# Editing a nanobody against a MarR family regulator

## The starting design

The starting design is a 112-residue nanobody (VHH) modelled against a putative MarR family transcriptional regulator from Eubacteriales.

Target sequence: MNCTSGFKIALLIKEINSKINYKVTEELKNIGLTVPQITAIKFIAHRKKVTVSELSEEMSVTKATVSGILNRLENMNIIKRIRSNEDKRIVYIVFSDEGLSLAKDIKHIMNNCFENIFSNVSKEDLISIDNHLSSLLKVVEKHL

Starting nanobody: EVQLVESGGGLVQAGGSLRLSCVASGINLTSGLLAWYRQPPGNERDWVATIYKDIIFRADSVKGRFTVSRDNAKNTLYLQMNSLEPEDTATYYCWDRTNEIWGQGTLVTVSS

Residues are numbered sequentially along each chain, without an antibody numbering scheme. All structures and outcomes here are computed, and none has been confirmed by experiment.

The nanobody sits on a patch of helices and loops. In CDR2, its I55 and F57 cover hydrophobic target residues including I78 and L102, while its T50, Y52 and K53 make hydrogen bonds. Its framework residues Y37 and W47 meet target N30 and G32, and R97 in CDR3 forms a salt bridge with target E27. Each round edits the running best, initially this design.

## Round 1: F57M

The predicted verdict on F57M is improved binding. In CDR2, phenylalanine lies against target L33, M76, I78 and L102, whereas methionine reaches only the first two. Since contacts are lost, the gain may reflect a flexible chain fitting more comfortably than a rigid ring. The edit is carried forward.

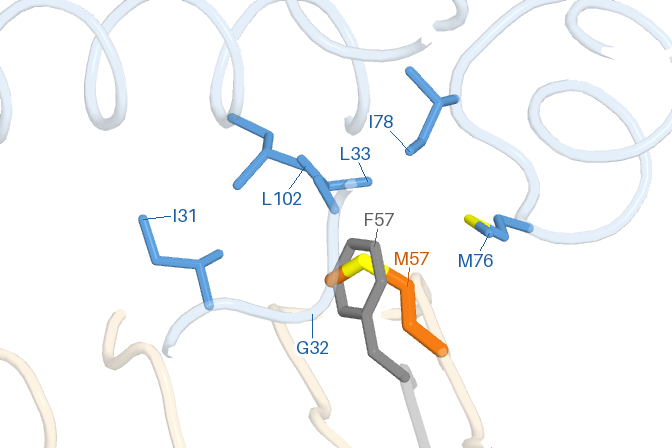
F57M beside target L33, M76, I78 and L102, with the old side chain gray, the new one orange and target residues blue. Dashes in these pictures mark polar contacts in a single prediction; the discussion ignores those that don't recur across predictions.

## Round 2: T98L

Versus the running best, the T98L variant is predicted to be the stronger binder. Threonine at this CDR3 position has no lasting contact with the target, but leucine reaches target I109, plausibly burying more hydrophobic surface. The binder's W47 and R97 also gain contact with target I31. The running best becomes F57M/T98L.

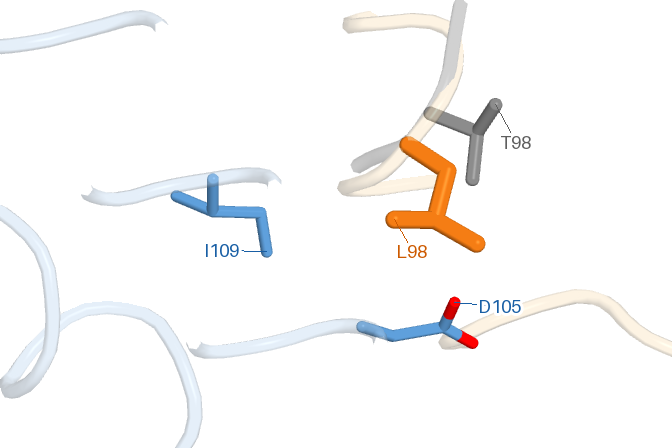
T98L beside target D105 and I109.

## Round 3: L98A

L98A is computed to be unfavorable for binding the target. Alanine loses leucine's contact with target I109, suggesting that a methyl group is too short. Elsewhere, the binder's I55 and M57 lose target M76, and its R97 loses target I31. Leucine stays.

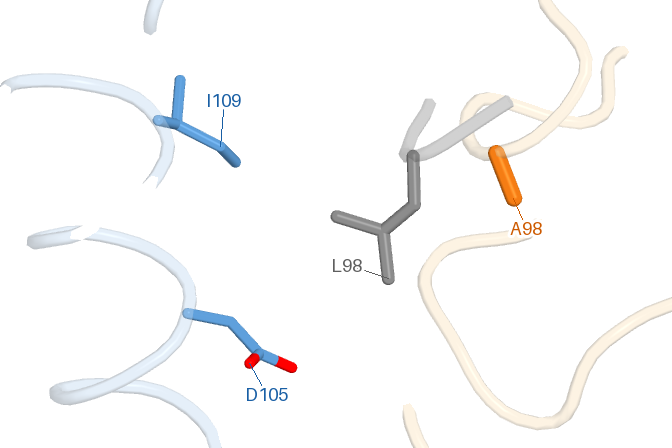
L98A beside target D105 and I109.

## Round 4: R97S

The calculations indicate that R97S strongly disfavors complex formation. In CDR3, arginine pairs with target E27 and rests against target I31 and I109. Serine has neither the charge nor the reach for this, a likely explanation, although the variant cannot be placed reliably enough to inspect its contacts. Arginine is retained.

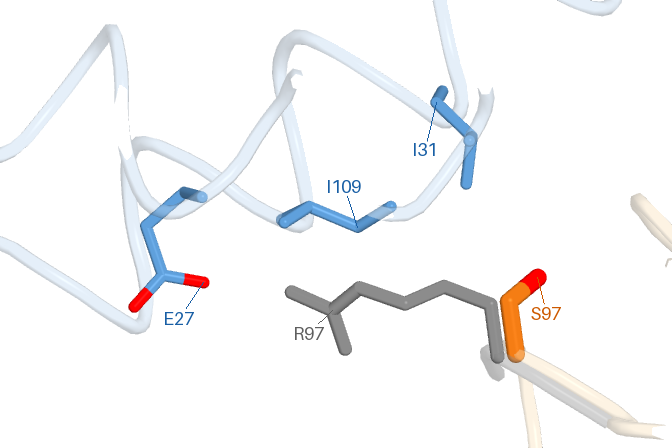
R97S laid onto the earlier design's pose, beside target E27, I31 and I109.

## Round 5: D54S

The D54S variant is a stronger predicted binder than the running best. Aspartate in CDR2 puts a negative charge near target E98. Neutral serine hydrogen-bonds to target N77 and E98, with a backbone hydrogen bond to E98 as well. Both the relief of repulsion and the new bonds probably help. The running best becomes D54S/F57M/T98L.

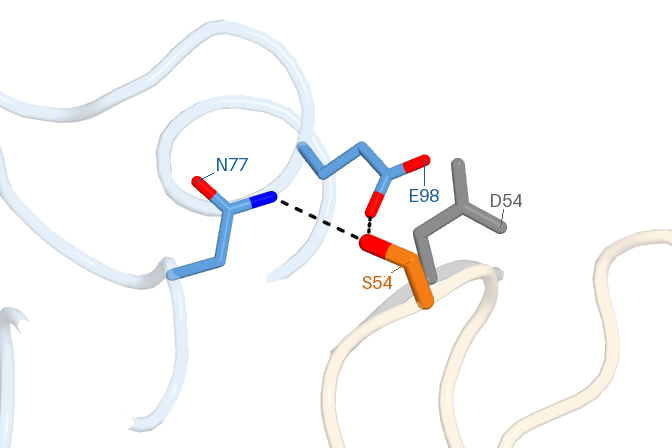
D54S beside target N77 and E98.

## Round 6: R97T

For R97T, the modelled verdict is reduced binding. Threonine gives up the salt bridge to target E27 and the contact with target I31, and only grazes target I109. Like serine, it seems a poor substitute for a long, charged side chain. The edit is dropped.

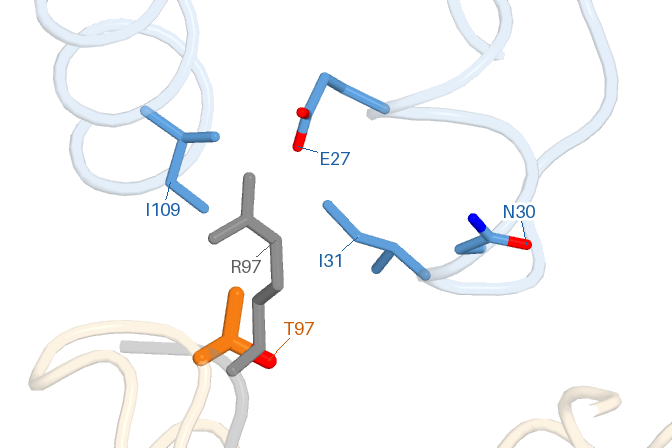
R97T beside target E27, N30, I31 and I109.

## Round 7: L33Q

Against the running best, L33Q is expected to be much the weaker binder. The binder's L33, in CDR1, nestles against target I31 and L102. Burying a polar amide between these hydrophobic groups would probably be costly, though the variant yields no dependable pose to show it. Leucine remains.

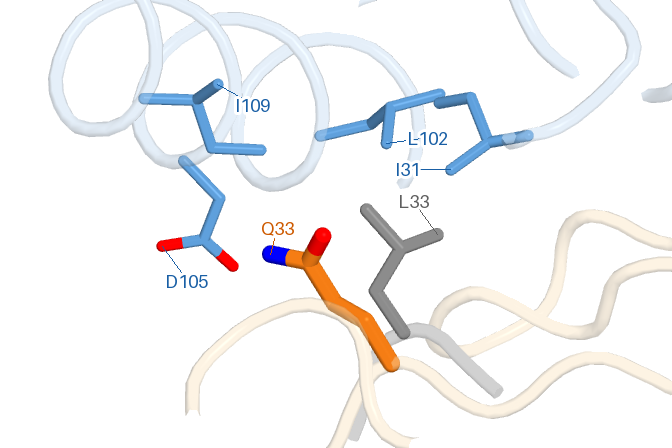
L33Q laid onto the earlier design's pose, beside target I31, L102, D105 and I109.

## Round 8: M57I

M57I has essentially no computed effect on binding. Isoleucine touches target L33 and M76 just as methionine does, and the binder's R97 gains a hydrogen bond to target N30 without evident benefit. The site appears to accept either medium-sized hydrophobic chain. The running best keeps methionine.

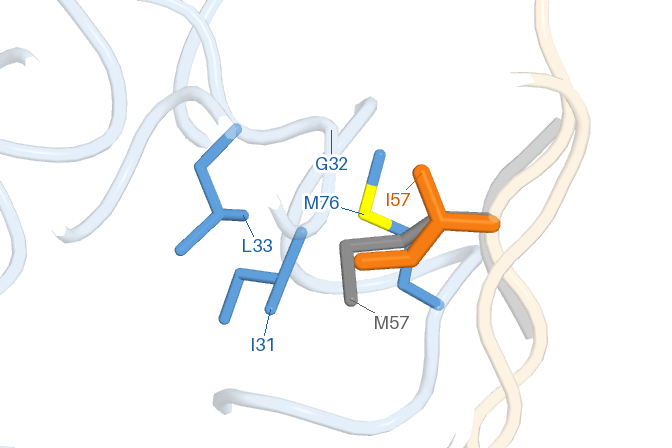
M57I beside target I31, G32, L33 and M76.

## Round 9: I55L

The calculations suggest that I55L disfavors complex formation. In CDR2, isoleucine contacts target N77, I78, E98 and L102. Leucine loses I78, and the binder's neighboring S54 loses its hydrogen bond to N77. The two side chains are isomers, so the branch position probably matters. Isoleucine stays.

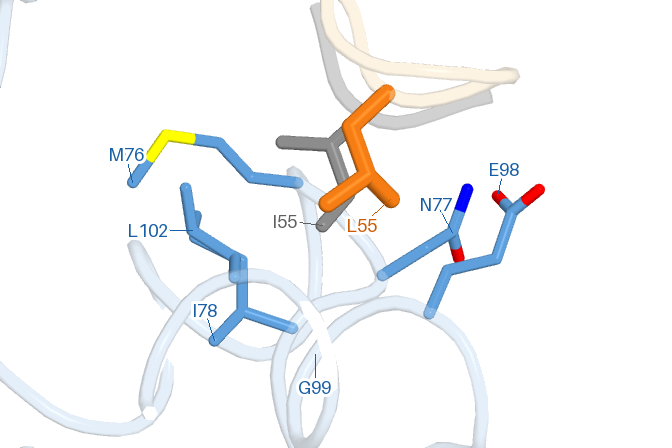
I55L beside target N77, I78, E98 and L102.

## Round 10: R97Q

The R97Q variant is a far weaker predicted binder than the running best. Glutamine preserves contact with target I31 and I109, but offers target E27 a neutral hydrogen bond in place of the salt bridge. This points to charge as the feature that all three replacements lack. The contacts do not explain why threonine suffers less than glutamine. Arginine is kept.

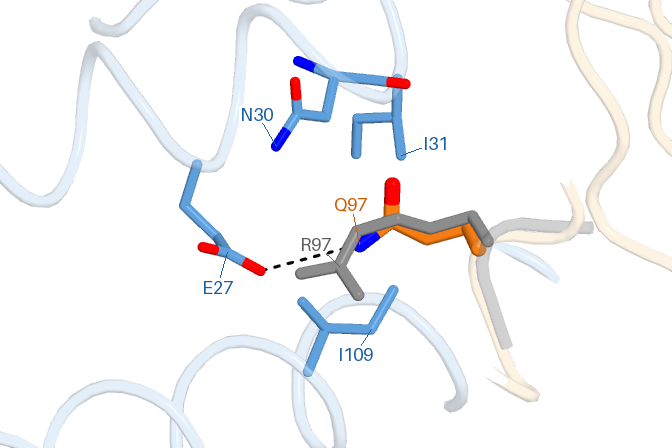
R97Q beside target E27, N30, I31 and I109.

## Round 11: K53E

The computed verdict on K53E is greatly reduced binding. In CDR2, lysine lies along target E98 and hydrogen-bonds to target S101. Glutamate loses that bond and brings a negative charge against E98, which probably repels it. Among other shifts, the binder's I55 loses contact with target N77. The edit is discarded.

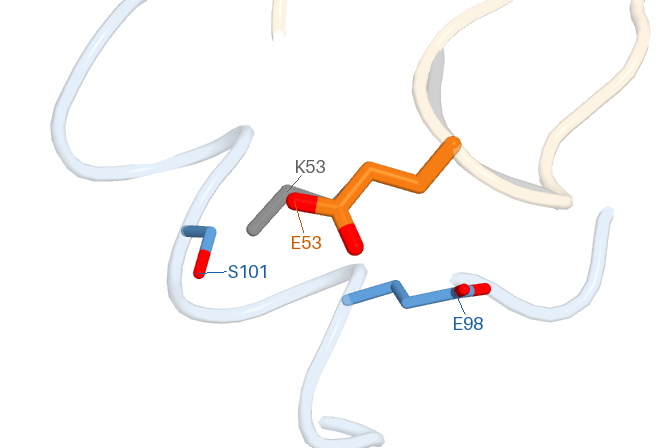
K53E beside target E98 and S101.

## Round 12: L33G

Compared with the running best, L33G is predicted to bind far more weakly. Glycine leaves no side chain to meet target I31 and L102, and the variant has no trustworthy placement. Taken with glutamine, this suggests that the position needs hydrophobic bulk, though glycine may also loosen the binder's backbone. Leucine is retained.

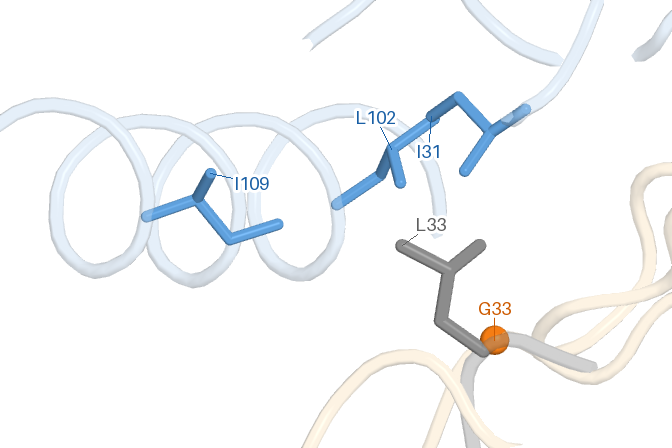
L33G laid onto the earlier design's pose, beside target I31, L102 and I109.

## Round 13: T50Y

T50Y is modelled as highly unfavorable for binding. Threonine in CDR2 touches target I31 and hydrogen-bonds to its backbone. Tyrosine keeps the contact but loses the bond, while the binder's L33 and R97 both lose I31. The large ring may be crowding out its neighbors. Threonine stays.

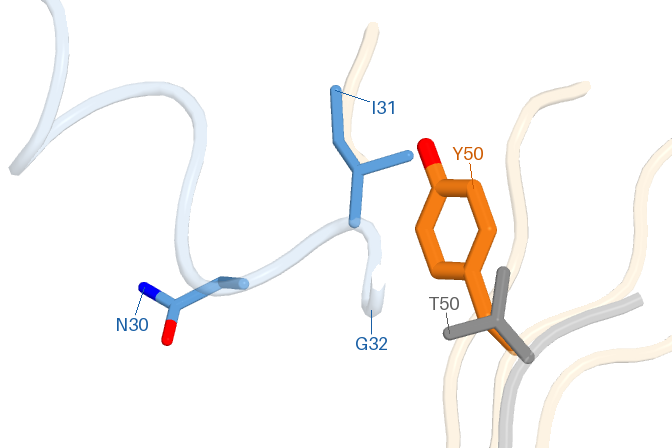
T50Y beside target N30, I31 and G32.

## Round 14: L98F

By calculation, L98F disfavors complex formation. Phenylalanine meets target D105 and I109, as leucine does in the running best, but the binder's L33, W47 and I55 lose target L102, I31 and N77 respectively. The ring may shift the whole interface, so leucine, between alanine and phenylalanine in size, appears the better fit and is kept.

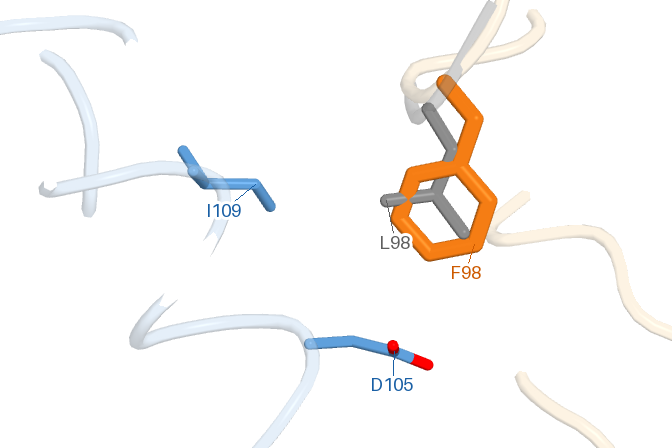
L98F beside target D105 and I109.

## Round 15: K53G

The K53G variant is expected to bind less well than the running best. Glycine loses the hydrogen bond to target S101 and scarcely reaches target E98. The penalty is smaller than with glutamate, suggesting that lysine's contacts help and that a negative charge does additional harm. Lysine remains.

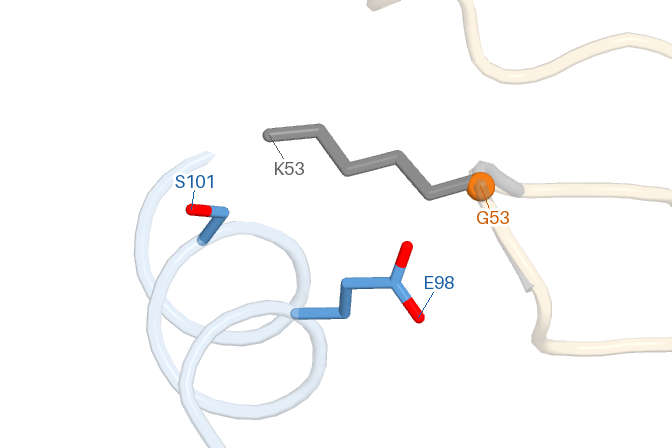
K53G beside target E98 and S101.

## The resulting design

The best design overall is D54S/F57M/T98L. It is predicted to bind far better than the start, with moderate confidence in the modelled interface.

Final sequence: EVQLVESGGGLVQAGGSLRLSCVASGINLTSGLLAWYRQPPGNERDWVATIYKSIIMRADSVKGRFTVSRDNAKNTLYLQMNSLEPEDTATYYCWDRLNEIWGQGTLVTVSS

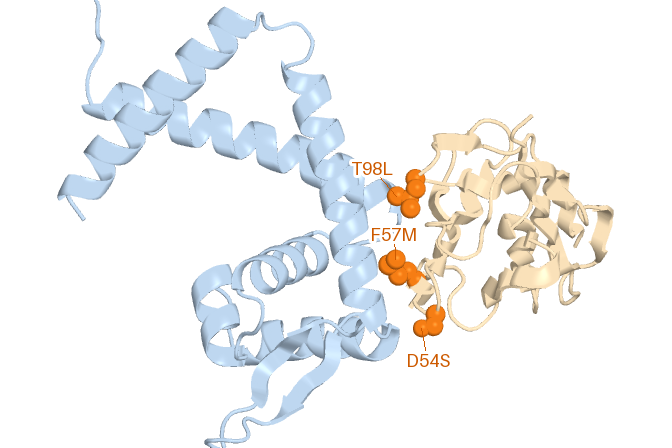
The whole final complex, with the target pale blue, the binder pale orange and the side chains changed by D54S/F57M/T98L as orange spheres.

## What this target wants from a binder

The predictions favor well-fitted aliphatic side chains on the target's hydrophobic patches. These are leucine at binder position 33 against target I31 and L102, isoleucine at 55 against target I78 and L102, methionine or isoleucine at 57 against target L33 and M76, and leucine at 98 against target I109.

Among polar side chains, they favor arginine at binder position 97 for target E27, lysine at 53 and serine at 54 near target E98, and threonine at 50 for the backbone of target I31. The binder's Y37, W47, Y52 and W95 also line the modelled interface, but their contributions are untested.

The predictions weigh against acidic residues at binder positions 53 and 54, aromatic rings at 50, 57 and 98, and very small side chains at 33, 53 and 98. The largest computed losses come from disturbing the binder's L33, T50 or R97, or from reversing the charge of its K53.